# A nanobody interface with a MoaD family protein

The target is a MoaD family protein from Eggerthellaceae, possibly one domain of a longer chain. The site spans a largely hydrophobic face of its beta sheet, the neighbouring helices and loops, and the C-terminal tail.

Target sequence: MLVKFFATYRQIAGCKSCDVPAPQDVLALMEELSKRWPEFRNLILNEDGTDKGDDVIIMVNGRHIEHLEGVATPLTEQDYVAVTPLVAGG

Starting nanobody: QVQLVESGGGLVQSGDSLRLSCTASGRLSSDVNNGWYRQAPGKRRELVADISSTGEPSYADSVKGRFTISRDNTKDTVYLQMNSLKPEDTAVYYCNAIDFYEAEAYWGKGTQVTVSS

Computed backbone of the complex, before any changes:
């Protein structure tokens, strides 16, 4: 499954576009990203392991997950996922 | 470098309509999600509506049936038609473009929308 990292996330992952085995859903993806790149944990997950929806934009096949099933959105190997930091209101 | 500029904000009364515009300068790819977000004072920035690279619109539940997003590729402009405005729609509205080909995200500086009762 293709994952695209935007902005400062590219430097954390060391890739602009990386192949990641498709987990069951978006939350499982966020957990796998946090294991592979520990710096993501505090950027994309709360201390209790819930998503930081306030700090990250996640899109599956070009659609924001809020228009899908949120972090419960199922994933397949044919999907592509974009992960970008949400710019705080400034 | 792509820059996004919003326009069309203002002060209106409850029940009024406004149309926001977001014009891109520079070249975006054909694989872009365009979105409108809003942030009220003391609140986090929230997704209002977006439109996929294939032209499929999607809306937050709070604006569904009142707001319409559209895109005119001949003018590099994205619109948000806001009908039946309510005081709770008061916020700074930001447009964005997420270019999947370039892996770049662009944001406008925002335009104020104020809805009085």

Residues are numbered sequentially along each chain, not by an antibody scheme, and belong to the binder unless marked as the target's. Nothing here is measured in a lab: every structure and effect is a computed prediction.

At the start, Ile98 and Phe100 in the CDR3 loop cover the target's sheet, while framework residues Tyr37 and Trp107 rest against target Ile57 and Leu86. Each variant is made from, and compared with, the best design so far, called the baseline.

## CDR3 and CDR2 at the edges of the site

Ala103 to Pro leaves predicted affinity about the same, and alanine stays. Both residues lie against target Phe6 and Lys16 and hydrogen-bond through their backbone to target Arg10. The loop seems to accommodate proline's ring without gaining from it.

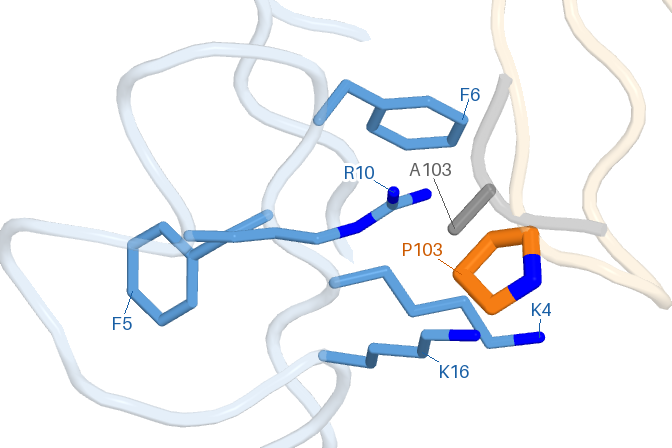
Ala103 to Pro beside target Phe6, Arg10 and Lys16, with the old side chain gray, the new one orange and target residues blue. Here and below, any dashes link polar atoms that lie close in one sampled model; some don't hold up in repeat predictions, and the text doesn't count them.

Ser58 to Asp ranks higher and becomes the baseline. In CDR2, serine's hydrogen bond to target Arg63 becomes a salt bridge, while contact with target His67 persists. Pairing opposite charges is a plausible cause, although contacts also shift elsewhere, including a new backbone hydrogen bond between Ala103 and target Ala7.

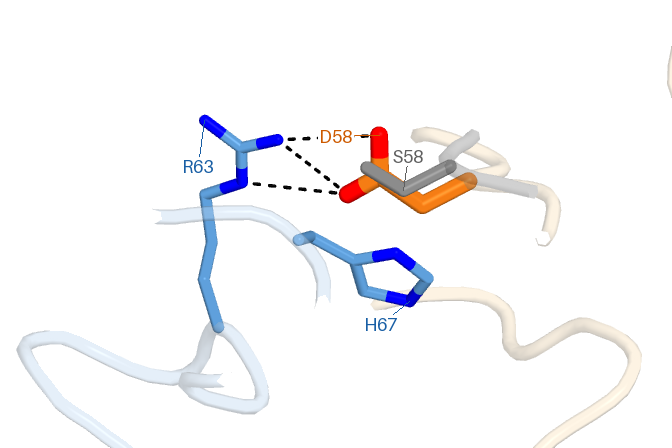
Ser58 to Asp beside target Arg63 and His67.

With Thr54 to Asp and Glu104 to Asp, predicted affinity falls, and neither is kept. Position 54 has no steady target contact before or after, and the shorter acid at 104 still pairs with target Arg10. Elsewhere, Phe100 loses target Phe6 and the backbone bond to target Ala7 disappears, but neither substitution can be singled out.

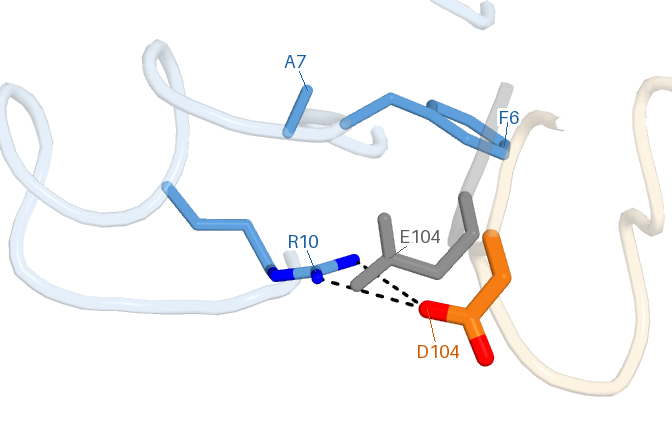
Glu104 to Asp near target Phe6, Ala7 and Arg10.

## Around target His67 and Met59

Asp50 to Lys with Tyr59 to His ranks far lower and is discarded. In the baseline, Asp50 hydrogen-bonds to target His67, which Tyr59 only grazes. The variant cannot be placed reliably on the target, so its contacts are unknown. A long, positive lysine may be a poor replacement for a short hydrogen-bond acceptor.

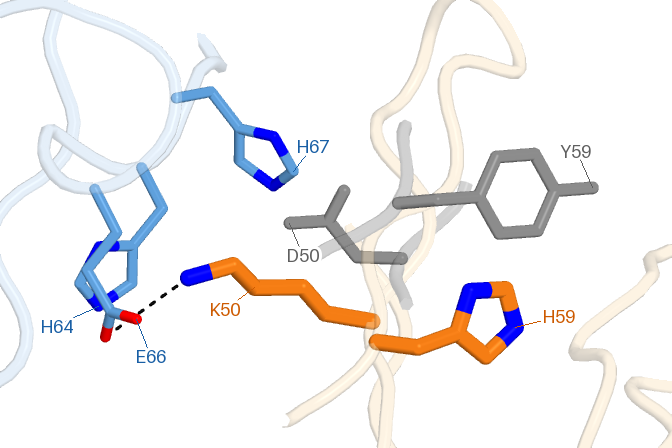
Asp50 to Lys and Tyr59 to His near target His64, Glu66 and His67.

For Asn33 to Gly with Tyr59 to Arg, the predicted effect is negative, so the baseline stands. Glycine gives up the contact that Asn33, in CDR1, makes with target Met59, while arginine skims target His67 as tyrosine does. Lost packing is the likelier explanation, though the two changes are not separated.

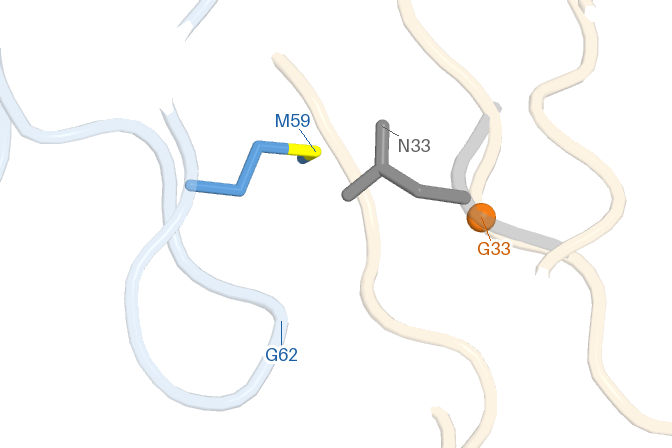
Asn33 to Gly beside target Met59 and Gly62.

Tyr59 to Asp with Tyr101 to Phe ranks about level and is not adopted. Position 59 still just brushes target His67. Position 101 keeps a glancing contact with target Lys4 and loses one with target Lys16. Both positions appear peripheral, which would explain their tolerance.

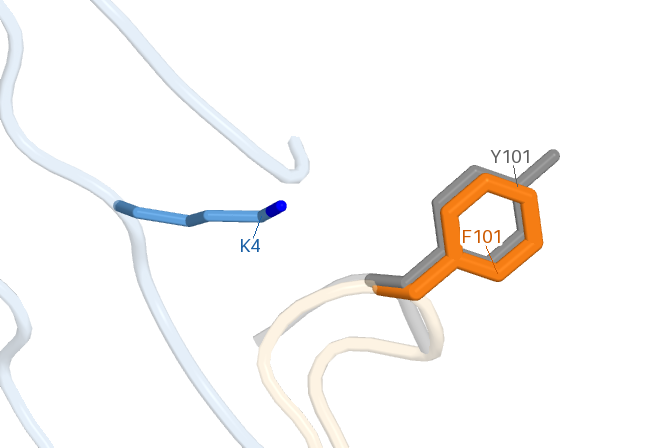
Tyr101 to Phe near target Lys4.

## CDR3 between the sheet and target Arg10

Glu104 to Asp alone has an essentially neutral predicted effect, and glutamate remains. Either acid forms the salt bridge with target Arg10. This suggests that the earlier fall comes from Thr54 to Asp, or from that combination, although position 54 has no contact to explain it.

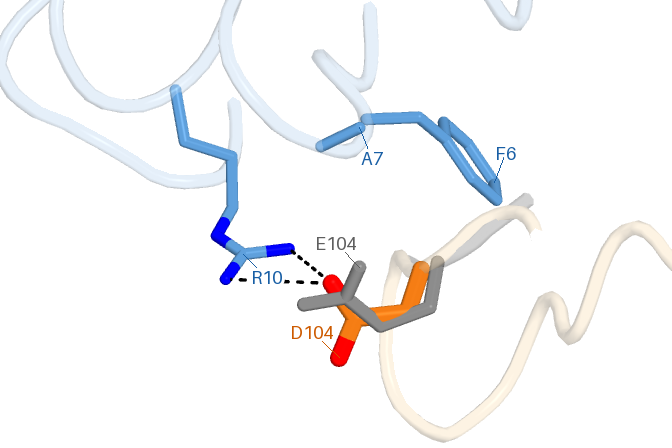
Glu104 to Asp with target Phe6, Ala7 and Arg10.

When Phe100 to Trp accompanies Ala103 to Gly, predicted affinity falls and the pair is dropped. Tryptophan retains phenylalanine's contacts, including target Phe6, Met59 and Tyr80, and also reaches target Gly62. Glycine loses contact with target Phe6 and the backbone bond to target Ala7. Either the bulkier ring or these losses could be responsible.

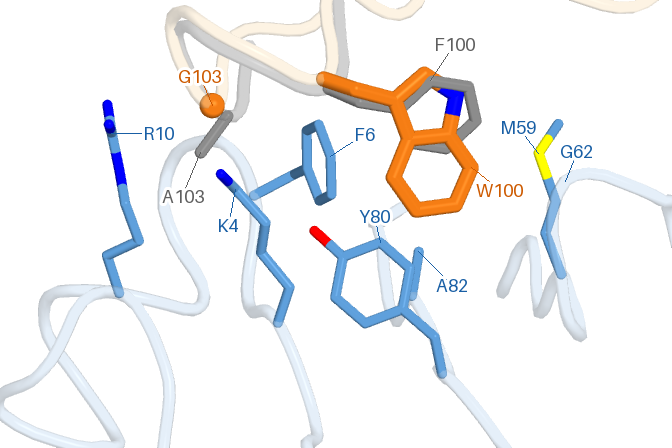
Phe100 to Trp and Ala103 to Gly among target Phe6, Arg10, Met59 and Tyr80.

Asp58 to Ala with Phe100 to Tyr makes little difference to the ranking, so the baseline holds. Alanine keeps contact with target His67 but cannot pair with target Arg63. Tyrosine stays against target Phe6, Tyr80 and Ala82 while losing target Met59. Either the salt bridge is dispensable or tyrosine offsets its loss in a way the contacts do not show.

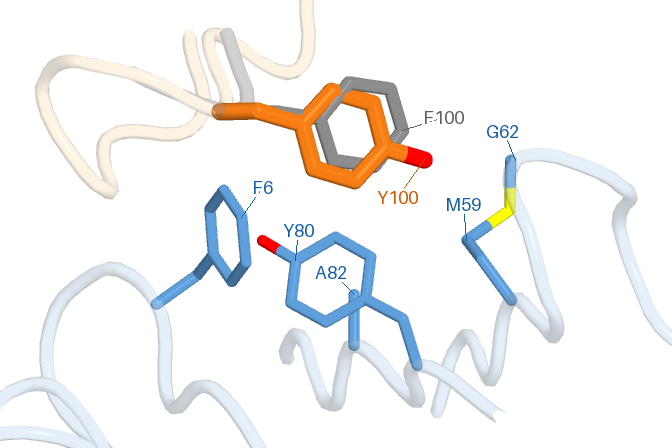
Phe100 to Tyr near target Phe6, Met59, Tyr80 and Ala82.

With Ala103 to Gly and Glu104 to Asp together, predicted affinity rises, and both enter the baseline. Glycine again gives up target Phe6 and Ala7, but Asp104 now hydrogen-bonds to the backbone of target Ala7 while keeping its salt bridge to target Arg10. Since Asp104 alone is neutral, glycine's flexibility may let the shorter acid settle more favorably. Gly103 also appears in a lower-ranking pair, so its value may depend on its neighbours.

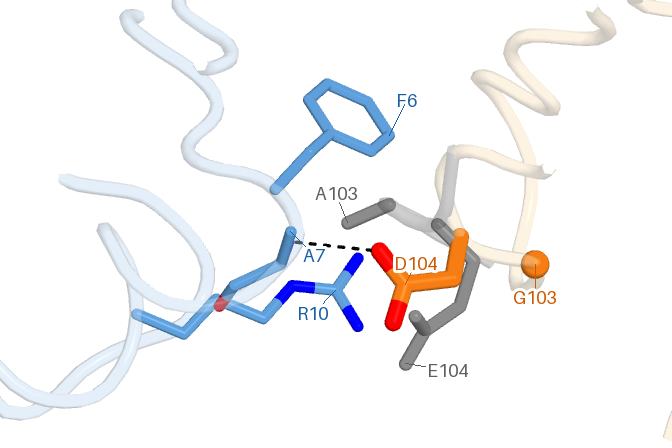
Ala103 to Gly and Glu104 to Asp near target Phe6, Ala7 and Arg10, with the old binder laid onto the new pose.

Ile98 to Arg with Gly103 to Leu has a strongly negative predicted effect and is set aside. In the baseline, Ile98 sits against target Phe6 and Met59, and the Gly103 backbone bonds to target Arg10. No dependable arrangement emerges for the variant. Burying a charge on that hydrophobic patch is probably costly, though leucine may contribute.

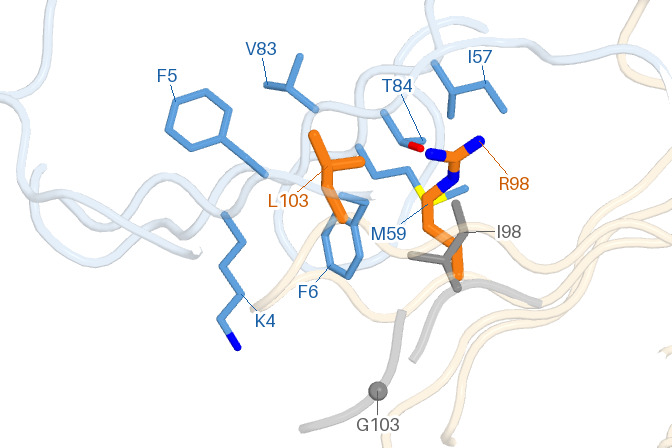
Ile98 to Arg and Gly103 to Leu near target Phe6, Ile57 and Met59, with the variant laid onto the earlier design's pose.

After Asp104 to Ala, predicted affinity falls sharply, so aspartate stays. Alanine loses both the salt bridge to target Arg10 and the hydrogen bond to target Ala7, leaving only a faint contact with target Phe6. As a lone substitution, it is good evidence that the predictions depend on the acidic side chain here.

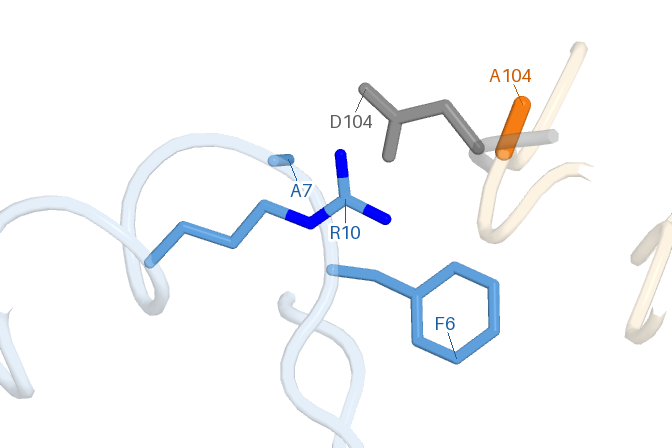
Asp104 to Ala beside target Phe6, Ala7 and Arg10.

## The CDR loops around the sheet

Val32 to Leu ranks about the same and is not carried forward. Neither side chain makes steady contact with the target, so the extra hydrophobic bulk in CDR1 presumably has nothing to engage.

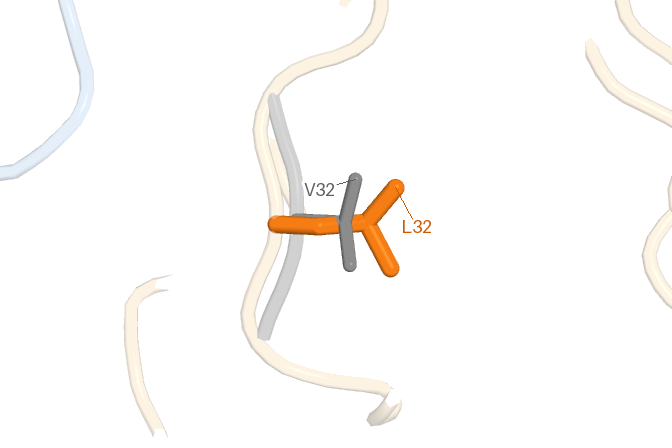
Val32 to Leu, with no target residue close enough to be drawn.

Asp50 to Asn with Phe100 to Ala ranks much lower, leaving the baseline unchanged. Asparagine loses the hydrogen bond to target His67 and only skims target Met59 and Gly62. Alanine keeps the backbone bond to target Lys4 and contact with target Tyr80, but no longer reaches target Phe6, Met59, Gly62 or Ala82. Both the missing polar bond and the uncovered sheet could matter.

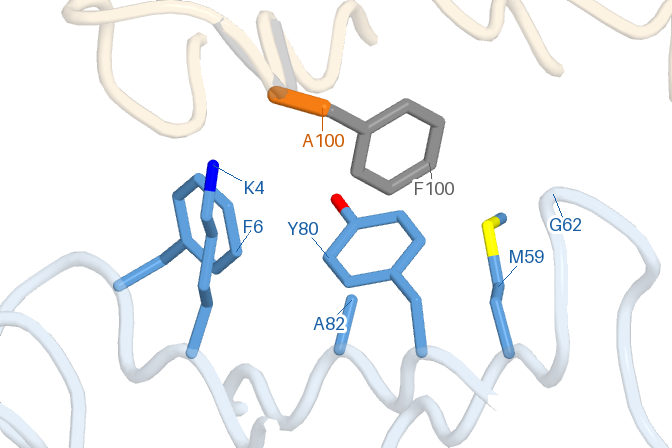
Phe100 to Ala among target Lys4, Phe6, Met59, Tyr80 and Ala82.

For Asp50 to Gln with Asp104 to Trp, the predicted effect is large and negative, and both aspartates stay. The variant removes the acids that engage target His67 and Arg10, and its placement is too uncertain to read contacts from. Given the alanine result at 104, losing that acid might suffice, so glutamine's share is unknown.

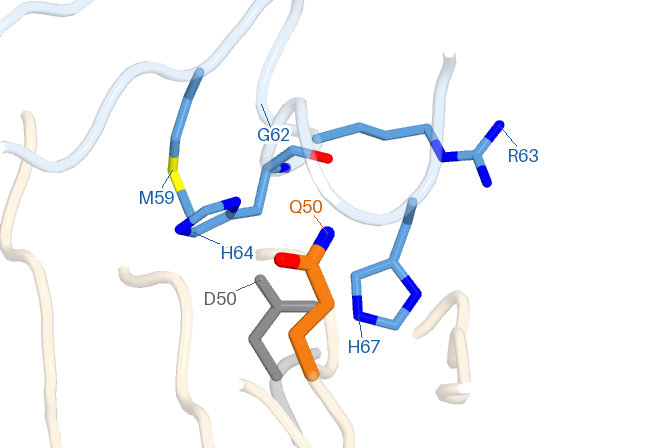
Asp50 to Gln near target Met59, His64 and His67.

Ser52 to Asn with Gly103 to Gln ranks higher, making a new baseline. Position 52 has no steady target contact in either form. Glutamine lies against target Lys4, Phe6 and Lys16 and hydrogen-bonds to the backbone of target Phe5 and Lys16, while its own backbone bonds to target Ala7 and Arg10. Its long side chain and amide tip seem suited to reaching exposed backbone, although its effect is not isolated. Among other shifts, Tyr37 gains a hydrogen bond to target His64 and Phe100 loses its bond to target Lys4.

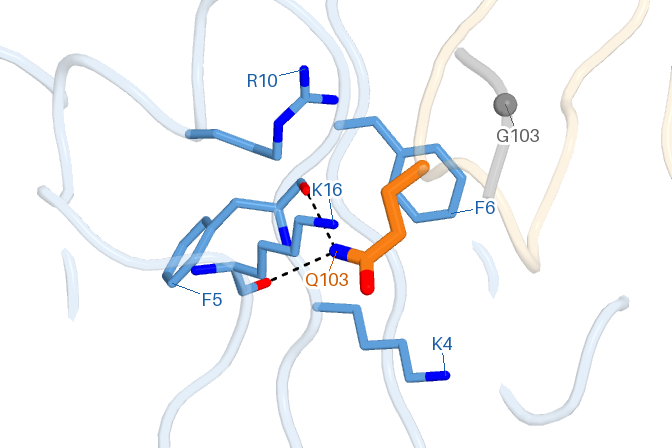
Gly103 to Gln among target Lys4, Phe5, Phe6, Arg10 and Lys16, with the old binder laid onto the new pose.

## The whole interface

The best design overall carries Ser52 to Asn, Ser58 to Asp, Ala103 to Gln and Glu104 to Asp. It ranks far higher than the starting nanobody, and its interface is predicted with confidence.

Final sequence: QVQLVESGGGLVQSGDSLRLSCTASGRLSSDVNNGWYRQAPGKRRELVADINSTGEPDYADSVKGRFTISRDNTKDTVYLQMNSLKPEDTAVYYCNAIDFYEQDAYWGKGTQVTVSS

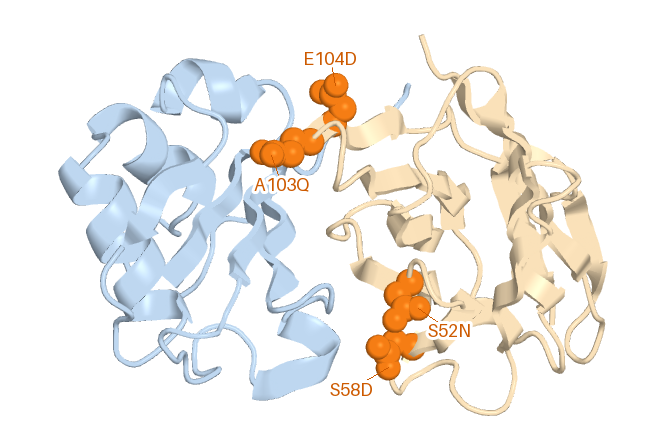
The final complex, with the target pale blue, the binder pale orange and side chains that differ from the start as orange spheres.

The predictions favor a hydrophobic centre, with Ile98 and an aromatic ring at 100 covering target Phe6, Ile57, Met59 and Tyr80. Phenylalanine suits position 100, and tyrosine appears tolerated. Framework residues Tyr37 and Trp107 extend this surface to target Leu86, though no variant tests them.

Around that centre, the clearest preference is for an acid at 104 facing target Arg10. The predictions also favor Asp58 near target Arg63, though it may be dispensable. On evidence from paired substitutions, they favor Asp50 at target His67, Asn33 against target Met59, and a glutamine at 103 that reaches the target's backbone.

The change most clearly to avoid is removing the acid at 104. A charge at 98, alanine or tryptophan at 100, aspartate at 54 and replacements for Asp50 occur only in lower-ranking pairs, so they also warrant caution. The substitutions tried at peripheral positions 32, 59 and 101 bring no predicted gain.